# Side-chain changes in a nanobody against translation initiation factor IF-1

The target was IF-1 from Verrucomicrobiota, a small protein that helps bacterial ribosomes begin translation. The site combined beta strands and adjoining loops, and the binder was a 124-residue nanobody. All structures and binding effects described here are model predictions, and experiments might show otherwise.

Target sequence: MSRPGHIEEDGIVCEVRSECVCVVQLANGHKLWAGISRRDAGKQRLAVGDRVRVEISVYDVSRGRIVMPVRRETSDDI

Starting nanobody: QVQLQQSGGGLVQAGGSLRLSCAASGRTSSILLVGWFRQAPGKEREFVGGIFIGSGSKTYADSVRGRFTISRDDAKATVYLQMNSLKPEDTAVYYCATVLFGSTSPYNPGGYIWGQGTQVTVSS

Predicted complex (target, then binder):
């Protein structure tokens, strides 16, 4: 469940800026900074093409937080 | 550009209901989200509820959850705030605000566009 004043949306990582920060594009084309804590970055690395769920503040939609865990497609072996 | 016109406020007894409207005009297809905020005398403006237009996802402040409902009419480019079970502490000036797609990005955060505000007064 998202926090009050936040909305969760699905998106795709389109750029990785650091181990904690990436750019995510939503289905409607909107792009935002999305991040994870340093603690969470140690658990799972962000990669271009990852499908992510982001929690976005209604006070600043240019920024969001990645909802952990990040799911990756695992069908690439076929 | 987008302009927001608010309507629907007024005086109501505790336990009553009101519906606020936020009608958008101009390039309304660019609206990314609509938020409702309120400001009581002597207090800071606070978030009430919001809707992300593309997905329809909604969120509410805990103080209004279960009592207030956001809905929309896309043909009229209008977002509504249905306020039920009103309490005296809901008394405030209510604002709608929006952010336009393309007016904000990771590199250039944009500003919000605000409606003019409407007074809601809940008597005990």
């Amino acid at each position: 469940m998202s926090r009050p004043g936040h909305i969760e949306e699905d998106g795709i990582v389109c750029e990785v800026r650091s181990e904690c920060v990436c750019v995510v594009q939503l289905a409607n084309g909107h792009k935002l900074w999305a991040g994870i804590s340093r603690r969470d970055a140690g658990k799972q690395r962000l990669a271009v093409g990852d499908r992510v769920r982001v929690e976005i503040s209604v006070y600043d939609v240019s920024r969001g937080r990645i909802v952990m865990p990040v799911r990756r497609e695992t069908s690439d072996d076929i | 550009q987008v302009q927001l016109q608010q309507s629907g406020g007024g005086l109501v007894q505790a336990g009553g209901s009101l519906r606020l409207s936020c009608a958008a005009s101009g390039r309304t297809s660019s609206i990314l989200l609509v938020g409702w905020f309120r400001q009581a005398p002597g207090k800071e403006r606070e978030f009430v509820g919001g809707i992300f237009i593309g997905s329809g996802s909604k969120t509410y402040a805990d103080s209004v959850r279960g009592r207030f409902t956001i809905s929309r009419d896309d043909a009229k480019a209008t977002v509504y705030l249905q306020m039920n079970s009103l309490k005296p502490e809901d008394t405030a000036v209510y604002y709608c605000a929006t952010v336009l797609f393309g007016s904000t990005s990771p590199y250039n955060p944009g500003g919000y566009i605000w409606g003019q505000g409407t007074q809601v007064t809940v008597s005990s």

Residues are numbered sequentially along each chain, without an antibody numbering scheme. Initially, the binder's CDR2 lay along target G5 to E9, its framework residues F37 and F47 met target Y59, and its CDR3 reached target N28 to W33. Each mutant was built from, and compared with, the best design so far, called the baseline.

## V99->T

Incorporating V99->T was predicted to leave affinity about the same, and the baseline was kept. Valine in CDR3 had rested against target V61, whereas the similarly shaped but more polar threonine only grazed it. Binder P106 also lost a backbone hydrogen bond to target W33, while binder F52 gained contact with target I56, possibly in compensation.

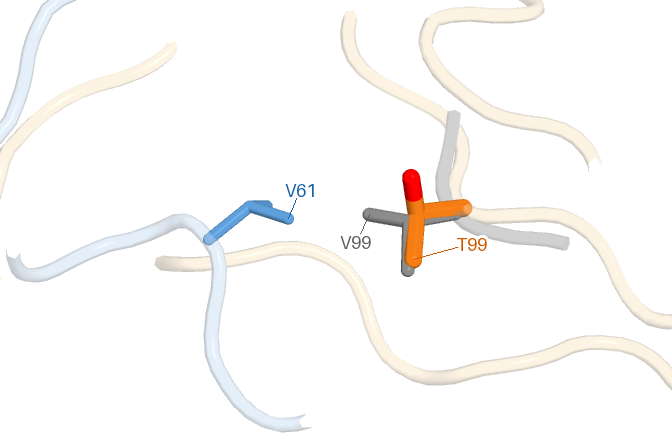
V99->T beside target V61, with the old side chain gray, the new one orange and target residues blue. Only one of the repeated predictions is pictured each time, with dashes for its possible hydrogen bonds; a bond that most other predictions lack is treated as absent in the text.

## F101->S

With F101->S, the modelled complex seemed just as tightly bound, so the change was not retained. The CDR3 phenylalanine had lain against target N28 and H30, and the small serine made no lasting contact. The ring apparently contributed little net benefit.

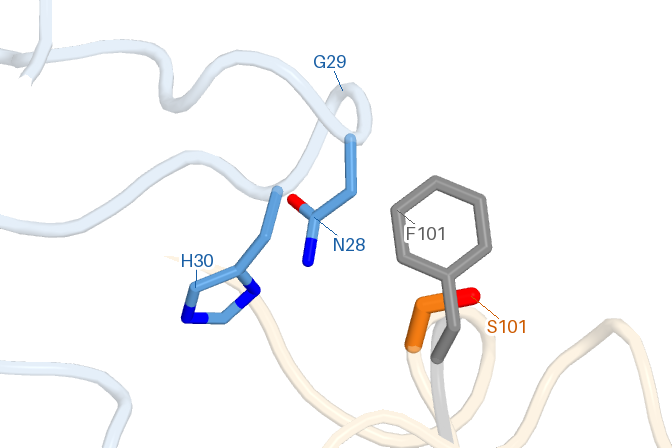
F101->S with target N28, G29 and H30.

## L33->V + S55->T + F101->Y + P106->A

With L33->V + S55->T + F101->Y + P106->A introduced, predicted affinity fell, and the mutant was dropped. It could not be placed reliably on the target. In the baseline, binder L33 touched target V61, S55 hydrogen-bonded to target E9, F101 met target N28 and H30, and P106 nestled against target V23 and K31 to W33. Alanine offers less nonpolar surface than proline, but no single change could be blamed.

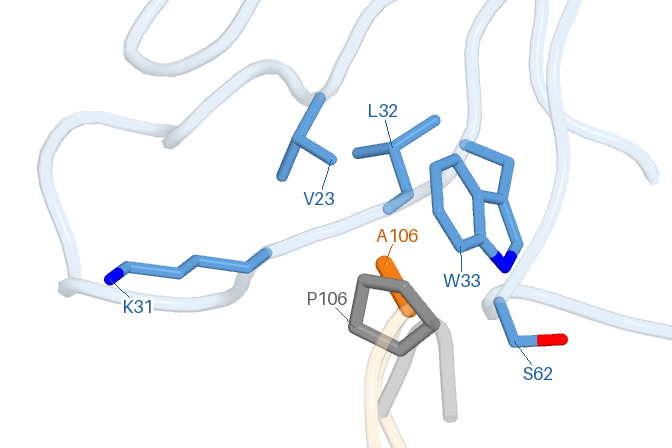
P106->A with target V23, K31, L32, W33 and S62.

## L33->M + Y112->L

Against the baseline, L33->M + Y112->L was computed to be weaker and was discarded. Its binding geometry was uncertain. Binder Y112 in CDR3 had hydrogen-bonded to the backbone of target V58 and leaned on target Y59. Leucine lacks both hydroxyl and ring, a plausible cost, although methionine may also have disturbed the CDR1 contact with target V61.

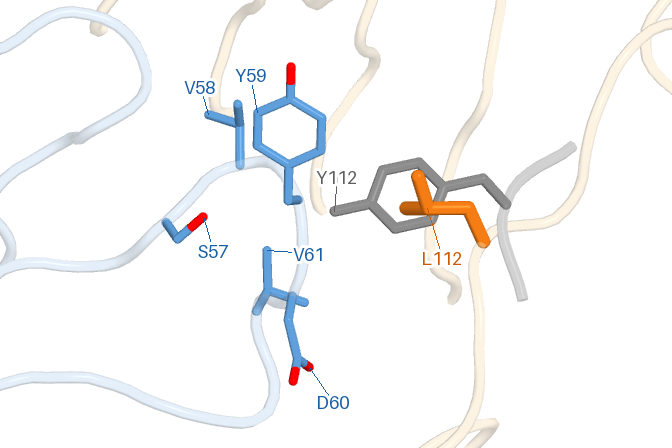
Y112->L with target S57 to V61.

## Y107->Q

The model suggested that Y107->Q did not appreciably affect recognition of the target, and the baseline stood. Glutamine gave up the CDR3 tyrosine's contact with target W33, so this aromatic pairing appeared dispensable.

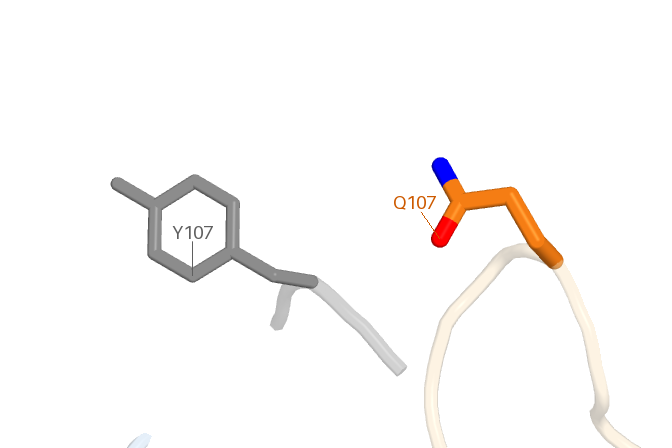
Y107->Q, with the old binder laid onto the new pose and no target residue near enough to draw.

## T104->R

Incorporating T104->R made little difference to expected affinity, and it was not kept. The CDR3 threonine had only brushed target H30, V61 and S62, and arginine found no stable partner for its charge. Binder P106 lost its hold on target W33, while binder F52 gained target I56.

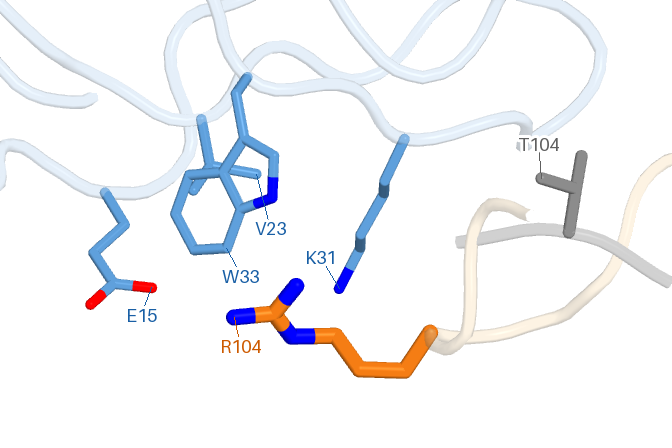
T104->R with target E15, V23, K31 and W33, the old binder laid onto the new pose.

## G54->S + S105->P

With G54->S + S105->P, the modelled complex seemed more tightly bound, and this mutant became the baseline. In CDR2, serine reached target N28, where glycine had made no lasting contact. In CDR3, proline replaced a marginal serine and settled against target K31, L32 and W33, partly taking over from binder P106. Binder G102 also gained a backbone-to-backbone hydrogen bond with target K31. Proline may have stiffened the loop in a shape suited to this strand, though neither change was tried alone.

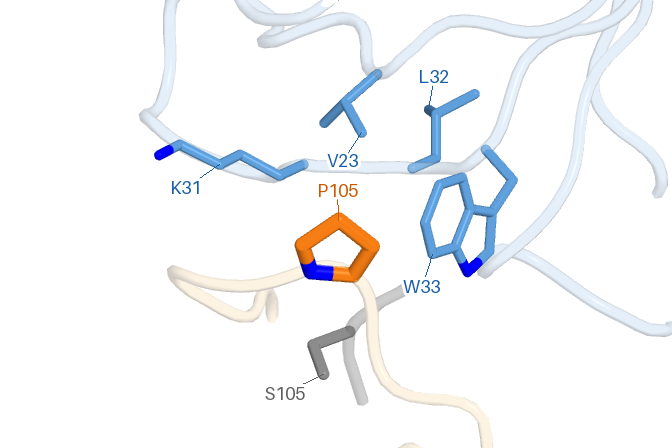
S105->P with target V23, K31, L32 and W33.

## F101->I

With F101->I introduced, predicted affinity rose, and the change was carried forward. Phenylalanine had by then lain against target G29 and H30, whereas isoleucine met N28 and H30. Since serine had been neutral on the earlier baseline, a compact hydrophobic side chain may have fitted this turn better than a ring while supplying contact that serine could not.

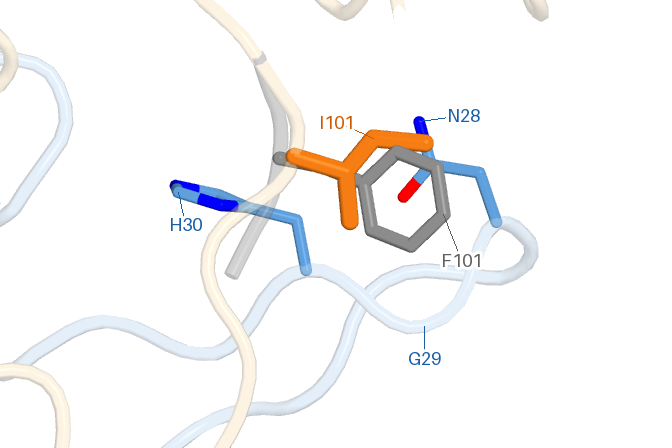
F101->I with target N28, G29 and H30.

## S57->W + T59->Y

Relative to the baseline, S57->W + T59->Y was predicted to be far weaker and was rejected. No dependable arrangement of the complex emerged. In CDR2, S57 had hydrogen-bonded to target E9, while T59 had bonded to the backbone of target G5 and H6 and touched I7. Large aromatics probably could not reproduce these short-range polar interactions.

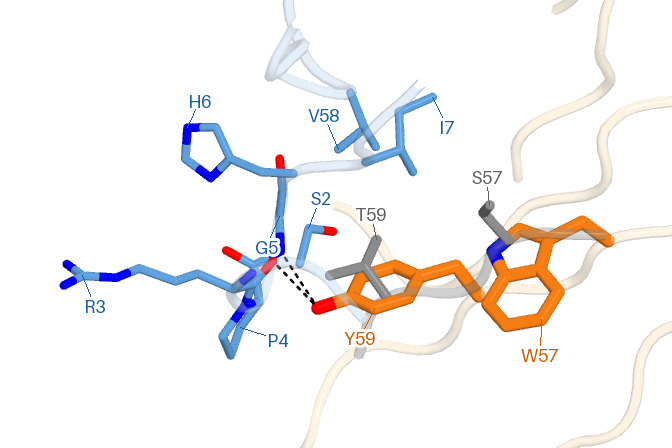
S57->W + T59->Y with target S2 to I7 and V58.

## L32->F + G50->N + F52->W + S54->L

The model suggested that L32->F + G50->N + F52->W + S54->L greatly hindered recognition, so the baseline remained. The binder's placement was unresolved. Previously, binder L32 had contacted target H30 and V61, G50 had skimmed target I7, F52 had covered target I7, E9 and I56, and S54 had hydrogen-bonded to target N28. Every change added bulk, suggesting crowding, and leucine also removed a hydrogen-bonding hydroxyl.

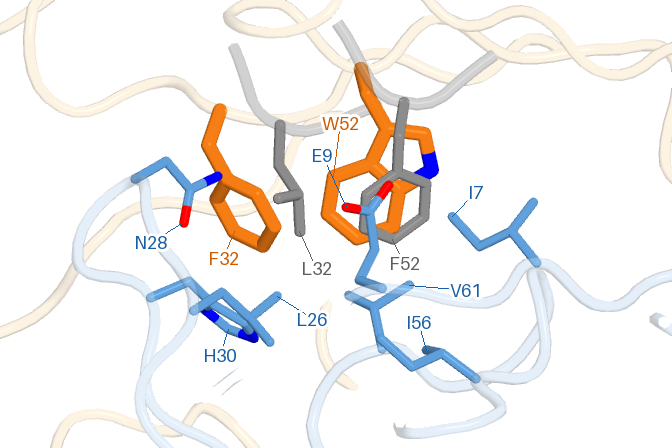
L32->F + F52->W with target I7, E9, L26, N28, H30, I56 and V61.

## K58->T + T59->V + P106->D + Y107->K

Incorporating K58->T + T59->V + P106->D + Y107->K was predicted to reduce affinity sharply, and none was retained. The complex could not be modelled with confidence. Binder K58 and Y107 had been peripheral, making the other changes likelier causes. Valine mimics the shape of T59 but lacks a hydroxyl for the target's G5 and H6 backbone, while aspartate put a charge where proline had touched target K31 and L32.

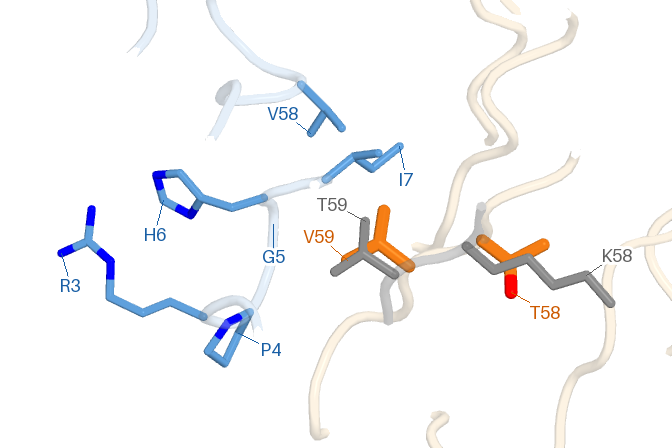
K58->T + T59->V with target R3 to I7 and V58.

## I53->W + G102->D + S103->P + P106->S

With I53->W + G102->D + S103->P + P106->S, the computed complex seemed more tightly bound, giving a new baseline. Binder position 53 stayed clear of the target, and P103 only skirted target G29 and K31. Binder D102 preserved glycine's backbone hydrogen bonds to target H30 and K31, and S106 kept the backbone bond to target W33 while shedding proline's contacts with target K31 and L32. Elsewhere, binder P105 and Y107 gained contact with target W33 and binder P109 with target D60, although binder S54 sat less snugly against target N28. A better-seated CDR3 could explain the gain, but no individual change earned the credit.

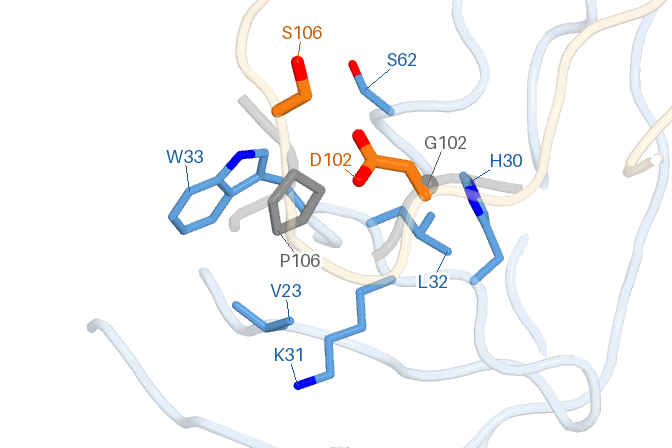
G102->D + P106->S with target V23, H30 to W33 and S62.

## T104->S + Y107->N

With T104->S + Y107->N introduced, predicted affinity held steady, and the baseline was unchanged. Binder position 104 remained at the fringe of target K31. Asparagine exchanged the tyrosine's contact with target W33 for glancing approaches to W33 and R63, again suggesting that the ring was optional.

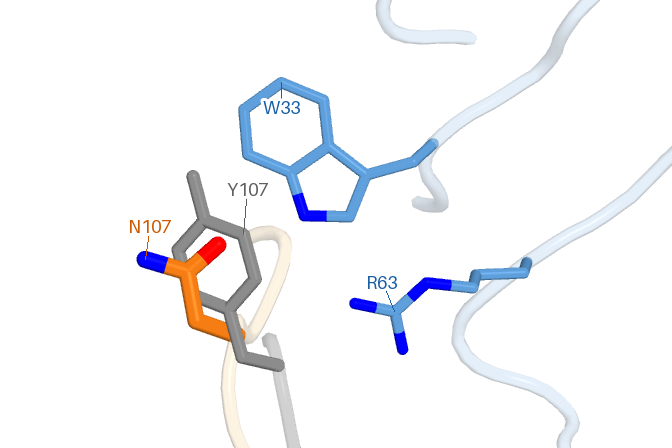
Y107->N with target W33 and R63.

## L33->Y + S57->V

Compared with the baseline, L33->Y + S57->V was modelled as far weaker and was set aside. The CDR1 tyrosine pressed against target I7 and V58, where leucine had only grazed V58 and V61, but valine lost the serine's hydrogen bond to target E9. Binder F47 and T59 also lost hydrogen bonds, to target Y59 and G5 respectively. The tyrosine may have wedged these surfaces apart, while valine was a poor partner for a carboxylate.

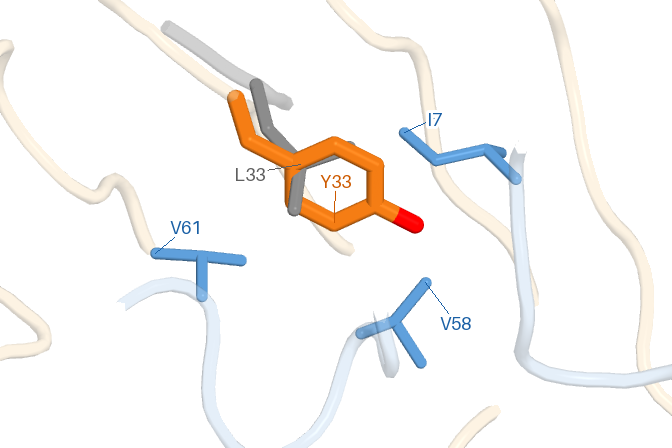
L33->Y with target I7, V58 and V61.

## K58->T

The model suggested that K58->T alone had little effect on recognition, and it was not adopted. Both side chains merely skimmed target I7, although binder T59 gained a hydrogen bond to the backbone of target R3. This change was therefore unlikely to have driven the earlier loss in the mutant containing T59->V.

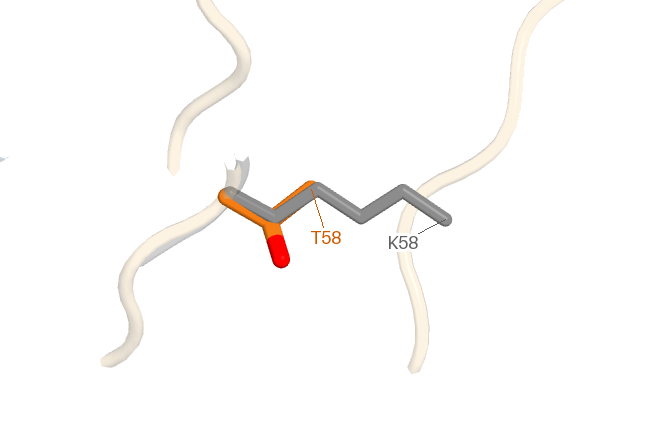
K58->T, with no target residue near enough to draw.

## F52->L + P103->F + S106->Y + P109->T

Incorporating F52->L + P103->F + S106->Y + P109->T was predicted to reduce affinity, so the baseline was kept. Binder L52 still touched target I7 and E9 but no longer reached L26 or I56. Binder Y106 contacted target W33 without the former backbone hydrogen bond, and T109 lost proline's contact with target D60. New contact between binder F103 and target G29 apparently did not offset these losses.

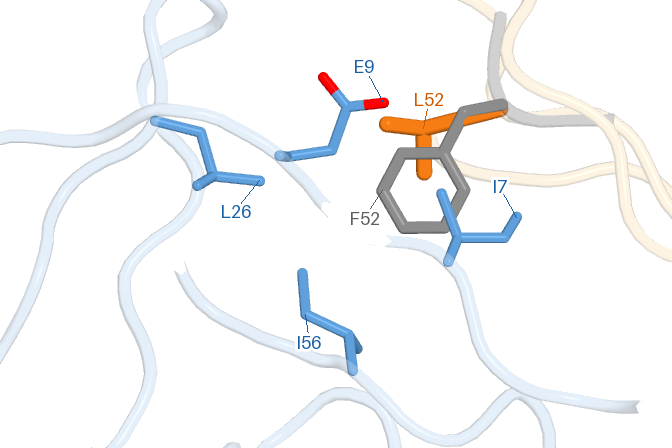
F52->L with target I7, E9, L26 and I56.

## N108->E

With N108->E, the modelled complex seemed just as tightly bound, and the change was left out. Both CDR3 side chains lay at the margin of target S62, and the added charge found no partner.

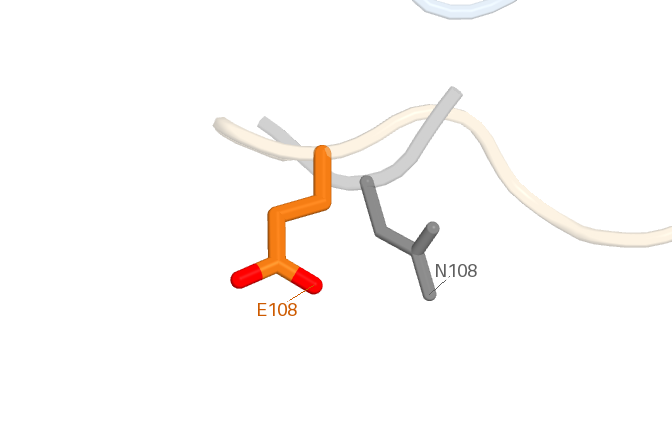
N108->E, with no target residue near enough to draw.

## The final design and what the target favors

The best design carried I53->W + G54->S + F101->I + G102->D + S103->P + S105->P + P106->S. It was predicted to bind far better than the starting nanobody, with moderate confidence in its interface.

Final nanobody: QVQLQQSGGGLVQAGGSLRLSCAASGRTSSILLVGWFRQAPGKEREFVGGIFWSSGSKTYADSVRGRFTISRDDAKATVYLQMNSLKPEDTAVYYCATVLIDPTPSYNPGGYIWGQGTQVTVSS

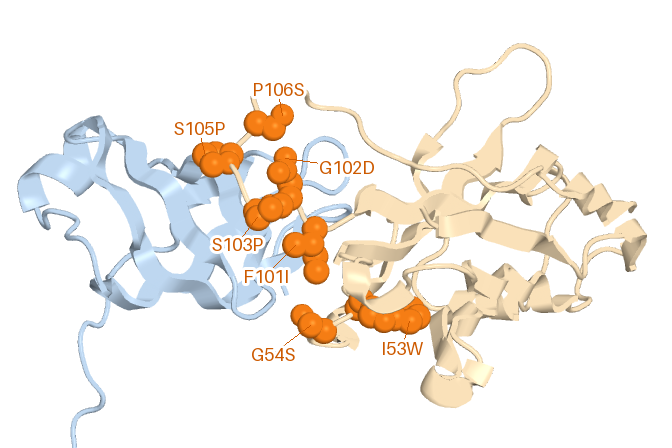
The final complex, with the target pale blue, the binder pale orange and side chains that differ from the start as orange spheres.

The predictions favored small hydroxyl side chains in CDR2: binder S55 and S57 for target E9, S54 for target N28, and T59 for the backbone of target G5 and H6. Beside them, binder F52 spanned the hydrophobic patch of target I7, L26 and I56. Binder L32, F47, V99 and Y112 held the target loop from V58 to V61, though V99 tolerated threonine.

In CDR3, the predictions favored isoleucine at binder position 101, the only gain traced to a single change. The best design also placed P105 against target V23, K31 and W33, with backbone hydrogen bonds from binder 102 and 106 to the same stretch around K31 and W33. Binder positions 58, 104, 107 and 108 were tolerant. The predictions argued against removing the CDR2 hydroxyls, resizing F52, replacing Y112 with leucine or adding bulk at binder 32 and 33, although each of these warnings came from mutants with several changes.